# An antibody Fv against a Lentzea acyl carrier protein

The starting design is an antibody Fv that sits over residues of a Lentzea acyl carrier protein in both its helices and its loops.

Target: MTEPVHDNEAPALTVVVQQLARVLEIPADQLSPEDRLAYLPNVDSLRLLDAITAVENMSRVKLSEDDLVTARTVAQLAALVESAKTADAKRDRS

Starting design: VH: EVQLVQSGAELKKPGESLKISCKASGYSFTDLNIVWVRQMPGEGLEWMGSIVSYRSFIRYSLSFEGRVTFSVDKSTTTAYLQWSSLKVSDSAIYYCARMEPSRGGGIRLDPWGQGTLVTVSS VL: DIVMTQSPSSLSASVGDRVTITCRASQSIGSNLNWYQQKPGKAPKVLIYAASNLQSGIPSRFSGSGSGSHFTLTISSLQPEDFATYYCQENMELLPFTFGQGTKVEIK

Structure prediction before any mutation:
Amino acid sequence: MTEPVHDNEAPALTVVVQQLARVLEIPADQLSPEDRLAYLPNVDSLRLLDAITAVENMSRVKLSEDDLVTARTVAQLAALVESAKTADAKRDRS
Amino acid sequence: EVQLVQSGAELKKPGESLKISCKASGYSFTDLNIVWVRQMPGEGLEWMGSIVSYRSFIRYSLSFEGRVTFSVDKSTTTAYLQWSSLKVSDSAIYYCARMEPSRGGGIRLDPWGQGTLVTVSS
Amino acid sequence: DIVMTQSPSSLSASVGDRVTITCRASQSIGSNLNWYQQKPGKAPKVLIYAASNLQSGIPSRFSGSGSGSHFTLTISSLQPEDFATYYCQENMELLPFTFGQGTKVEIK
């Protein structure tokens, strides 16, 4: 990439992996999209919520509690973030 | 040292409302992350739900969703459990407990409040 | 949802006996398993966290083992003050805190 991109335009998967790696204190390359959140090293609900909160701030979205409890994998969490960006774009046009 | 002190025993009639409290004191009480647990007479511990105060994240057990309301007052470091209309079947001891993250993962419940006995009878 | 099953539901033992209580999860929970002791009329207190770590202030006769879906709490030499009900508990999913049904330990 030869030009800068906005923080909120980074792929959701990239942001999610970075924040999970930070709160779990593991290298980001040890995370894959198929990993189940509950089996990640050092994981607990409060660390997950810290990562989710950071992702929300960086992506400028808010994830509902009902949606969050359905995400089981890293990729599923990232999909919620992408879906929330799409919902915000729809509200902006309405 | 963190302590959780719960409000005193309650004697109520069916249909009445009730709000019981769980006050945190001591070191590290600025993050009020609380689990509410019911124990019916002679029975085991039952998770009612959880509240994570710093992002206002609340999870109710299916058995209690729509039946109770959790809230936190950060200025007084107090968590609340509230019913709008009590039933006789709500007679139980209610505990609050703090979520304590464990090194290496997971959360333990430590400390616990002393419990609040709620008796609902006609 | 994850179901936690303890066995036995109750037991009677003598002072000095080795006591073992088991807890099974309906799916793997890694090491995300805590043990609590509750004496009559008192709030529960944590004994063991993360399957095998002894909580500060708990006597060393208490130990925990296991991972995945099968866990044990062991009391190596039962004392009179260990007369209580014991619960396992997990919170692998986001914020549920699921308890086993409890094991009541009675002193003969």

H: and L: mark the binder's heavy and light chains, numbered sequentially rather than by an antibody scheme; unprefixed residues belong to the target. Every structure and binding effect here is computed, not measured.

CDR-H2 lies along the helix carrying L49, D50, T53 and E56, and reaches E65 and V69. CDR-H3 covers V43 through L46. CDR-L3 meets S45 and L49, and joins CDR-L1 at Y39. This design is the first template, the best so far against which each round is compared.

## CDR-H2 and the L49 helix

Round 1. Flagging H:Y54->Q, H:F57->E, H:G105->L and L:L94->T: probably far looser than the template, by prediction. In the template, H:Y54 hydrogen-bonds to D50, while H:F57 and L:L94 cover L49. The variant has no reliable pose. Polar replacements around a leucine may be costly, and H:E57 would put an acid near E65, but the mutations cannot be separated.

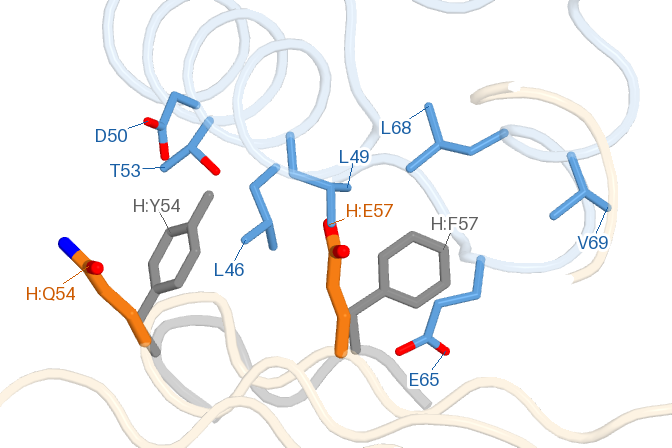
H:Y54->Q and H:F57->E overlaid on the template pose near L49, D50 and E65, with old side chains gray, new ones orange and target residues blue. The close-ups each come from a single predicted structure, whose polar contacts are dashed; the description keeps to bonds found in a majority of the models.

Round 2. Binding-wise, the H:R55->S variant is predicted to be severely impaired. The arginine lies against L49, hydrogen-bonds to T53 and forms a salt bridge with E56, despite the nearby positive charge of K62. With serine, the binder finds no dependable placement, probably because the short, neutral side chain supplies neither reach nor charge.

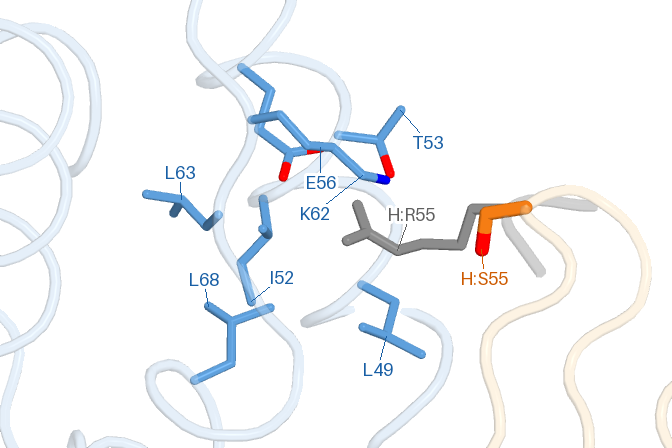
H:R55->S overlaid on the template pose near L49, T53, E56 and K62.

## CDR-H3 and the neighbouring loops

Round 3. The predicted effect of H:S102->N on binding is positive. Serine only grazes R47, whereas the asparagine residue hydrogen-bonds to it through its own backbone. The side chain may therefore help indirectly, by settling the loop. H:N102 enters the template.

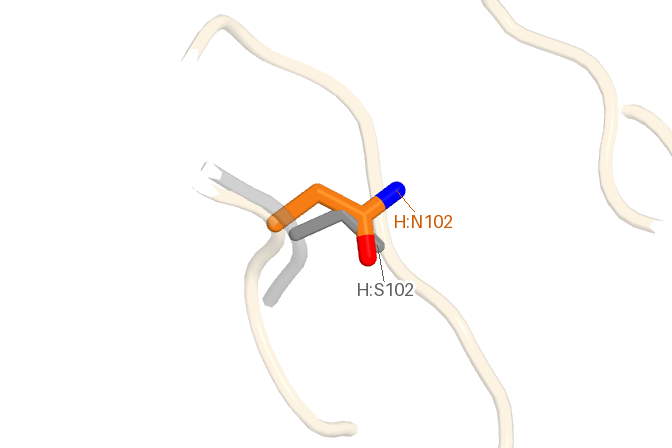
H:S102->N, with no target residue close enough to be drawn.

Round 4. Tried H:R55->D, H:P101->A, H:G104->R and H:G106->F; binding drops sharply, per model. No trustworthy pose emerges. Aspartate would face E56 with a like charge, alanine trims the proline that touches L46, and phenylalanine may crowd the backbone hydrogen bond between H:G106 and V43. Any of these could contribute. The template stays.

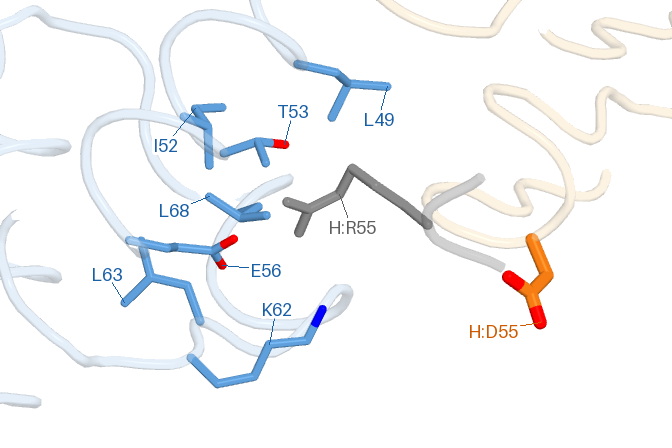
H:R55->D overlaid on the template pose near T53, E56 and K62.

Round 5. With H:Y54->G and H:G106->K in place, the binder is predicted to underperform the template badly. Glycine gives up the tyrosine's contacts with L49, D50 and T53. Lysine loses the V43 backbone bond and merely brushes D44. Contacts from H:I58 to E65, H:P101 to L46 and H:N102 to R47 also disappear, suggesting that both heavy-chain loops loosen.

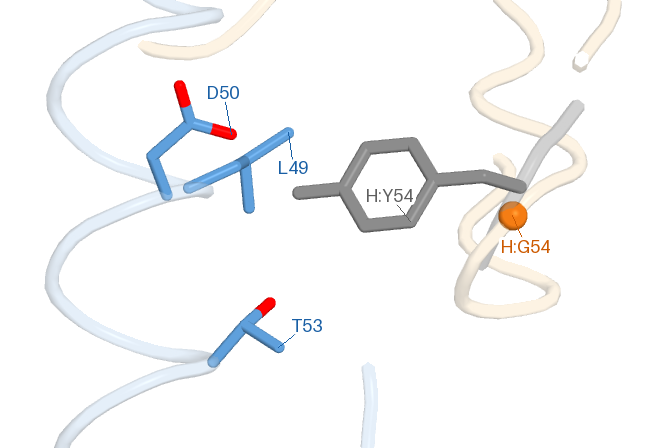
H:Y54->G beside L49, D50 and T53.

Round 6. Flagging H:F57->Y, H:G104->N, H:G105->N and H:I107->L: the prediction is much looser than the template. H:F57 rests against L49, E65 and L68, and H:I107 against D44, S45 and L46; the variant's pose is too uncertain to compare. The glycines hardly touch the target, but replacing both may restrict the turn of CDR-H3.

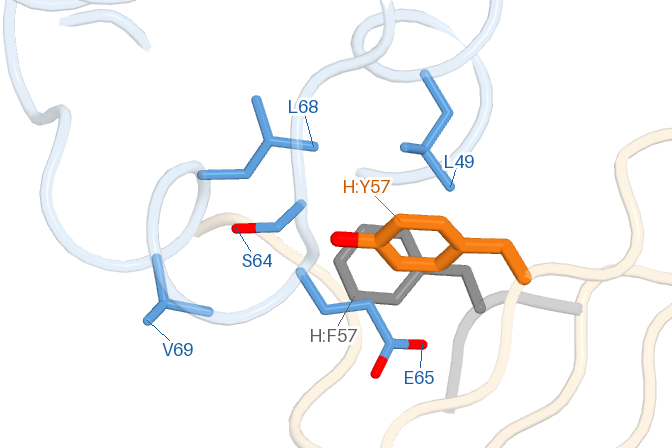
H:F57->Y near L49, E65, L68 and V69.

Round 7. Binding-wise, the variant with H:R59->F, H:N102->Y, L:S28->R and L:L94->Y is heavily impaired in the model. The original residues contact V69, R47, Y39 and the S45/L49 patch, respectively. Bulky replacements across this span may spoil the fit, although without a credible pose the cause remains open.

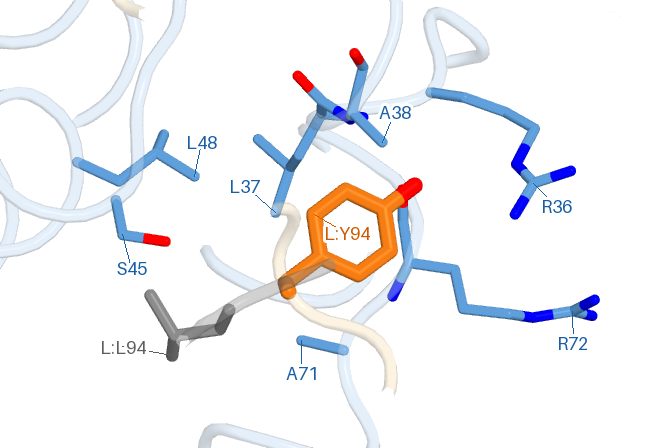
L:L94->Y overlaid on the template pose near R36, S45, L48 and R72.

Round 8. The computed effect of H:G106->E on binding is strongly negative. Glycine pairs its backbone with that of V43; glutamate leaves no convincing pose. Charge repulsion from D44 is possible, but the variants carrying phenylalanine and lysine also fare badly. The simpler inference is that this close approach needs glycine's small size or flexibility.

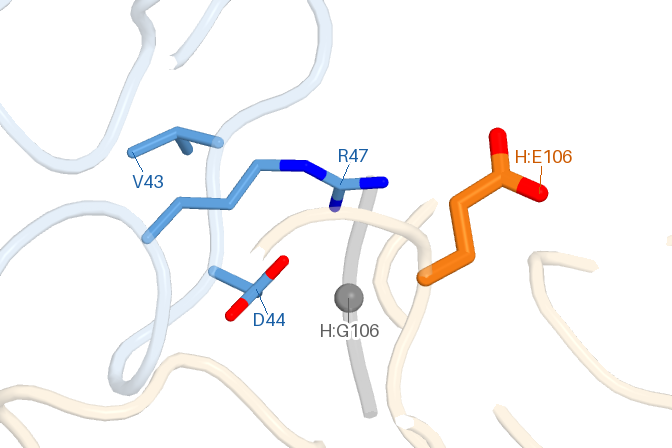
H:G106->E overlaid on the template pose near V43, D44 and R47.

## CDR-L3 and CDR-H2 around S45 and L49

Round 9. Tried H:Y54->I, H:F57->Y, H:I107->L and L:E93->D; binding falls, per model. H:I54 makes no lasting contact, H:Y57 keeps L49 but loses E65 and L68, and H:L107 loses S45. The H:N102 bond to R47 goes too. L:D93 retains its backbone bond to S45 and adds a salt bridge with R72, which apparently cannot offset the losses.

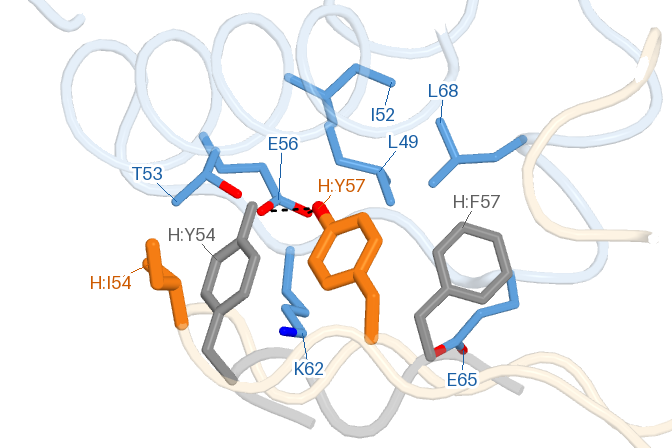
H:F57->Y and H:Y54->I near L49, T53, E65 and L68.

Round 10. With H:Y54->K, H:R55->K, L:N91->F and L:L95->P in place, the binder is expected to fall far short of the template. Its placement is unresolved. H:K55 keeps the charge but lacks arginine's broad hydrogen-bonding group. Proline has no backbone NH and could upset the backbone bond from L:L95 to S45. Neither explanation is tested alone.

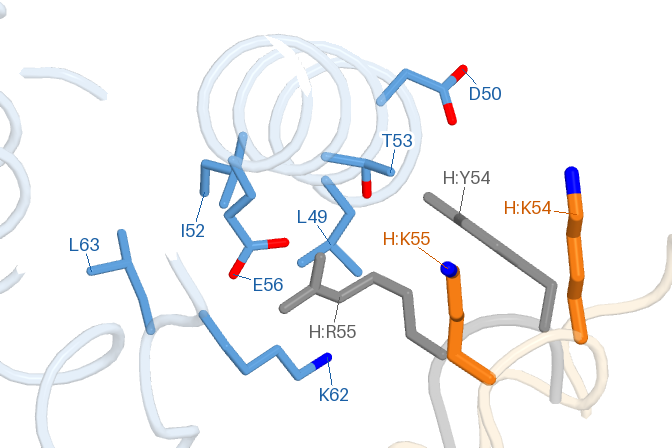
H:R55->K and H:Y54->K overlaid on the template pose near D50, T53 and E56.

Round 11. Flagging L:E93->T: modelled as probably looser than the template. The glutamate's backbone hydrogen-bonds to S45, while threonine only skims it, and neighbouring L:L94 loses S45 as well. Threonine branches close to the backbone and may shift the loop; the aspartate in round 9 preserves this bond.

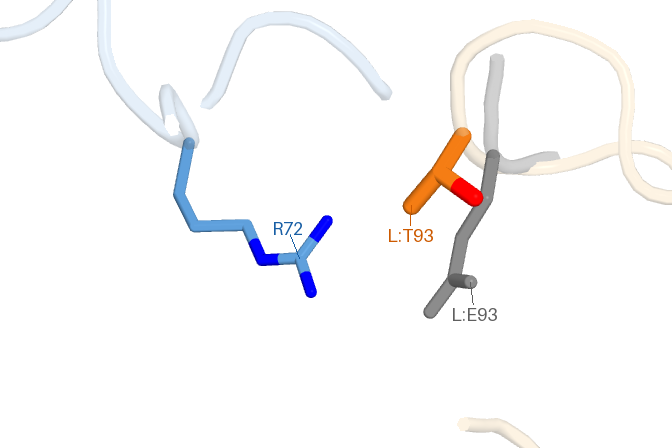
L:E93->T near R72.

Round 12. Binding-wise, the variant with H:S56->A and L:L94->T is predicted to be greatly impaired. H:S56 has only a glancing contact with E65, whereas L:L94 nestles against S45 and L49. No firm pose remains. Losing the leucine's fit is the likelier cause, consistent with rounds 1 and 7, though it is never changed alone.

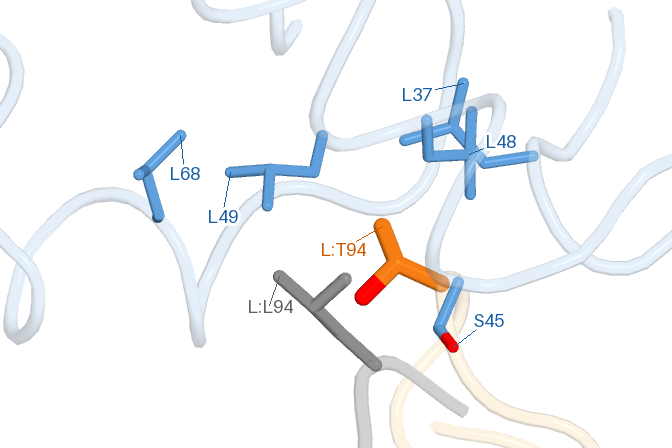
L:L94->T near S45, L48, L49 and L68.

## The light chain and the A38–L40 loop

Round 13. The effect of L:N32->R with L:P96->L on binding is computed to be positive. Neither original residue holds a steady contact. L:R32 now hydrogen-bonds to the A38 backbone, while L:L96 still makes no stable contact.

The wider interface rearranges. H:R55 trades its T53 hydrogen bond for one to the L63 backbone, H:F57 gains V69, and L:N91 bonds to S45. The H:Y54 bond to the L49 backbone and the L:E93 bond to S45 are lost. Both mutations enter the template.

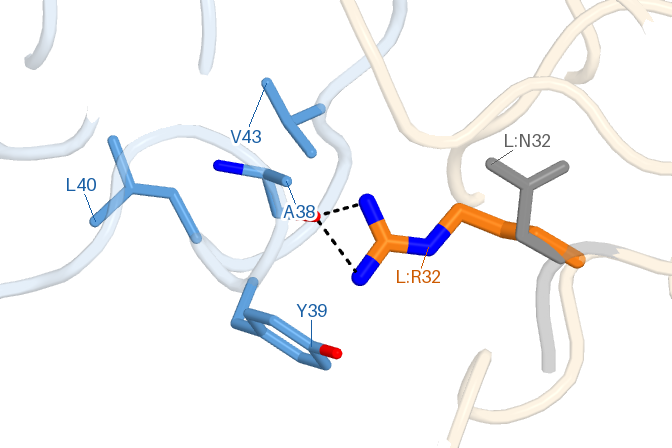
L:N32->R beside A38, Y39, L40 and V43.

Round 14. Tried the reversion L:R32->N; binding holds steady, per model. The A38 hydrogen bond disappears at no clear cost. This points to L:P96->L as the source of the previous gain, perhaps because removing proline lets CDR-L3 sit differently. The template keeps L:R32.

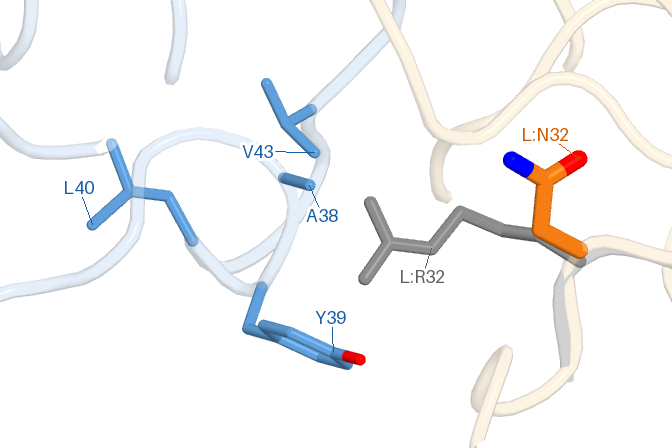
L:R32->N beside A38, Y39, L40 and V43.

## The rim and centre of the interface

Round 15. With H:G104->H in place, the binder appears in the model to match the template. Both residues only graze N42, so there seems to be room for a side chain here. Elsewhere, H:Y54 gains a bond to the D50 backbone and H:F57 loses V69. The mutation is not kept.

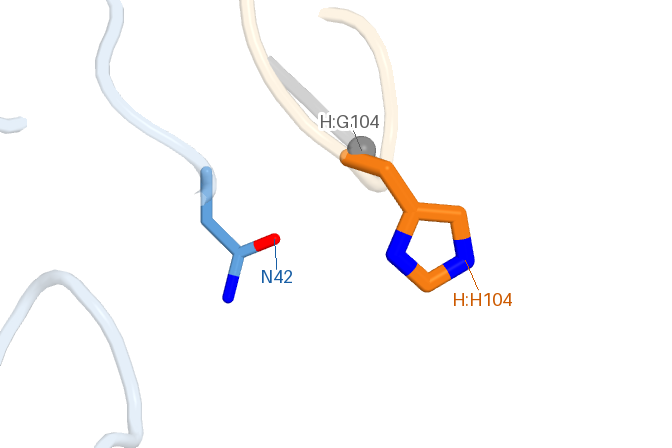
H:G104->H near N42.

Round 16. Flagging H:V52->T and H:I58->T: by prediction, probably indistinguishable from the template. H:T52 is shaped much like valine and still touches L49. H:T58 retains the bond to E65, which uses the binder's backbone and so plausibly tolerates a different side chain. Neither mutation is carried forward.

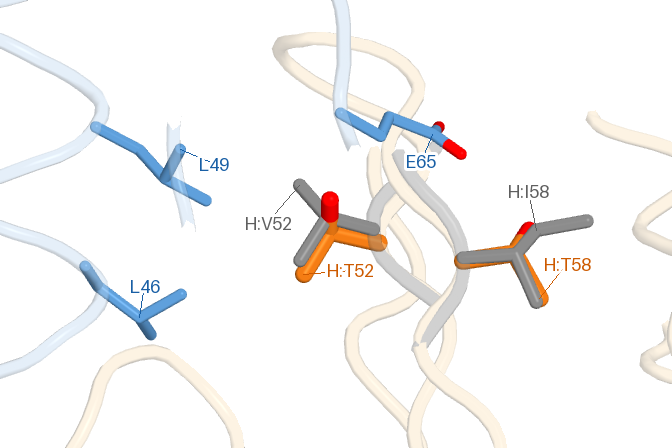
H:V52->T and H:I58->T near L46, L49 and E65.

Round 17. Binding-wise, the variant with H:S56->T, H:G104->Q, L:G30->I and L:L95->F is predicted to be improved. L:I30 reaches Y39, where glycine had no steady contact. L:F95 keeps the S45 backbone bond and the contacts with S45 and L49, and extends to L46. H:T56 and H:Q104 remain marginal, while H:Y54 gains side-chain packing with L49 and H:F57 loses V69.

Fuller hydrophobic coverage is a plausible explanation, though no single mutation can be credited. All four enter the template.

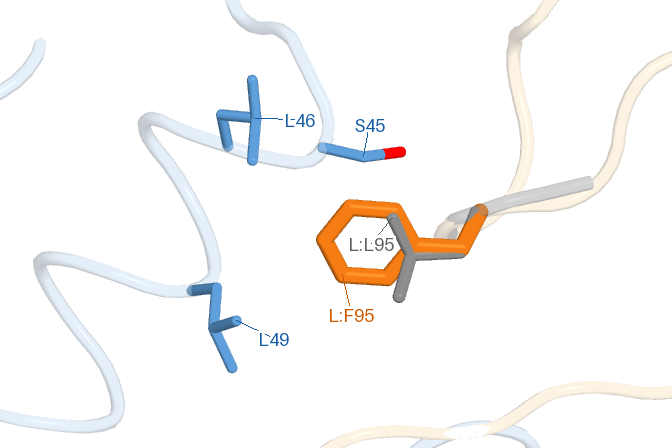
L:L95->F beside S45, L46 and L49.

Round 18. The modelled effect of H:R55->E with L:F95->Y on binding is strongly negative. No reliable pose survives. Glutamate would turn the E56 salt bridge into a repulsion, and tyrosine would bring a hydroxyl toward L46 and L49. Round 2 suggests that losing the arginine could suffice, so the tyrosine's share is unknown.

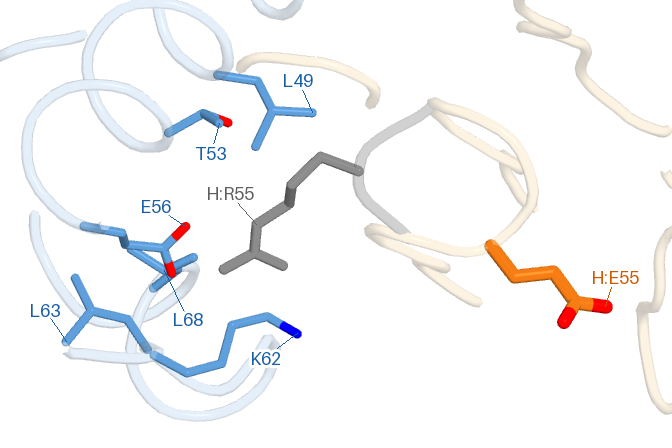
H:R55->E overlaid on the template pose near T53, E56, K62 and L63.

## What this target wants from a binder

The best design is the round 17 template, with a confidently modelled interface and predicted binding far better than the start. It carries H:S56->T, H:S102->N, H:G104->Q, L:G30->I, L:N32->R, L:L95->F and L:P96->L.

Final design: VH: EVQLVQSGAELKKPGESLKISCKASGYSFTDLNIVWVRQMPGEGLEWMGSIVSYRTFIRYSLSFEGRVTFSVDKSTTTAYLQWSSLKVSDSAIYYCARMEPNRQGGIRLDPWGQGTLVTVSS VL: DIVMTQSPSSLSASVGDRVTITCRASQSIISRLNWYQQKPGKAPKVLIYAASNLQSGIPSRFSGSGSGSHFTLTISSLQPEDFATYYCQENMELFLFTFGQGTKVEIK

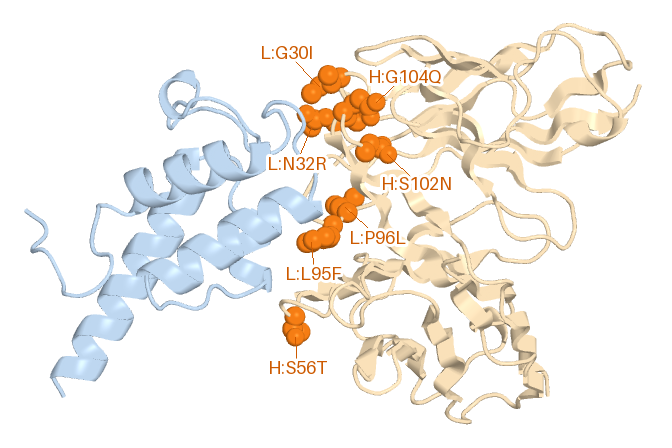
The final complex, with the target pale blue, the binder pale orange and side chains that differ from the start as orange spheres.

The predictions favor hydrophobic cover over L46 and L49. H:M99, H:P101 and H:I107 meet L46; H:V52, H:Y54 and H:F57 meet L49; and L:F95 spans both. L:L94 fills in against S45, L48 and L68, while L:I30 and L:M92 cover Y39.

Around this patch, they favor arginine at H:55 facing E56, glycine at H:106 against the V43 backbone, and asparagine at H:102 near R47. CDR-L3 does best with its backbone bonded to S45 and, by inference, leucine in place of proline at L:96. There is latitude at H:104 and L:32, and threonine is tolerated at H:52 and H:58.

The clearest changes to avoid are serine at H:55, glutamate at H:106 and threonine at L:93, each unfavorable alone. Other replacements of H:R55 and H:G106, and those of H:Y54, H:F57 and L:L94, also fare poorly in the predictions, but only in combinations, so those warnings are less certain.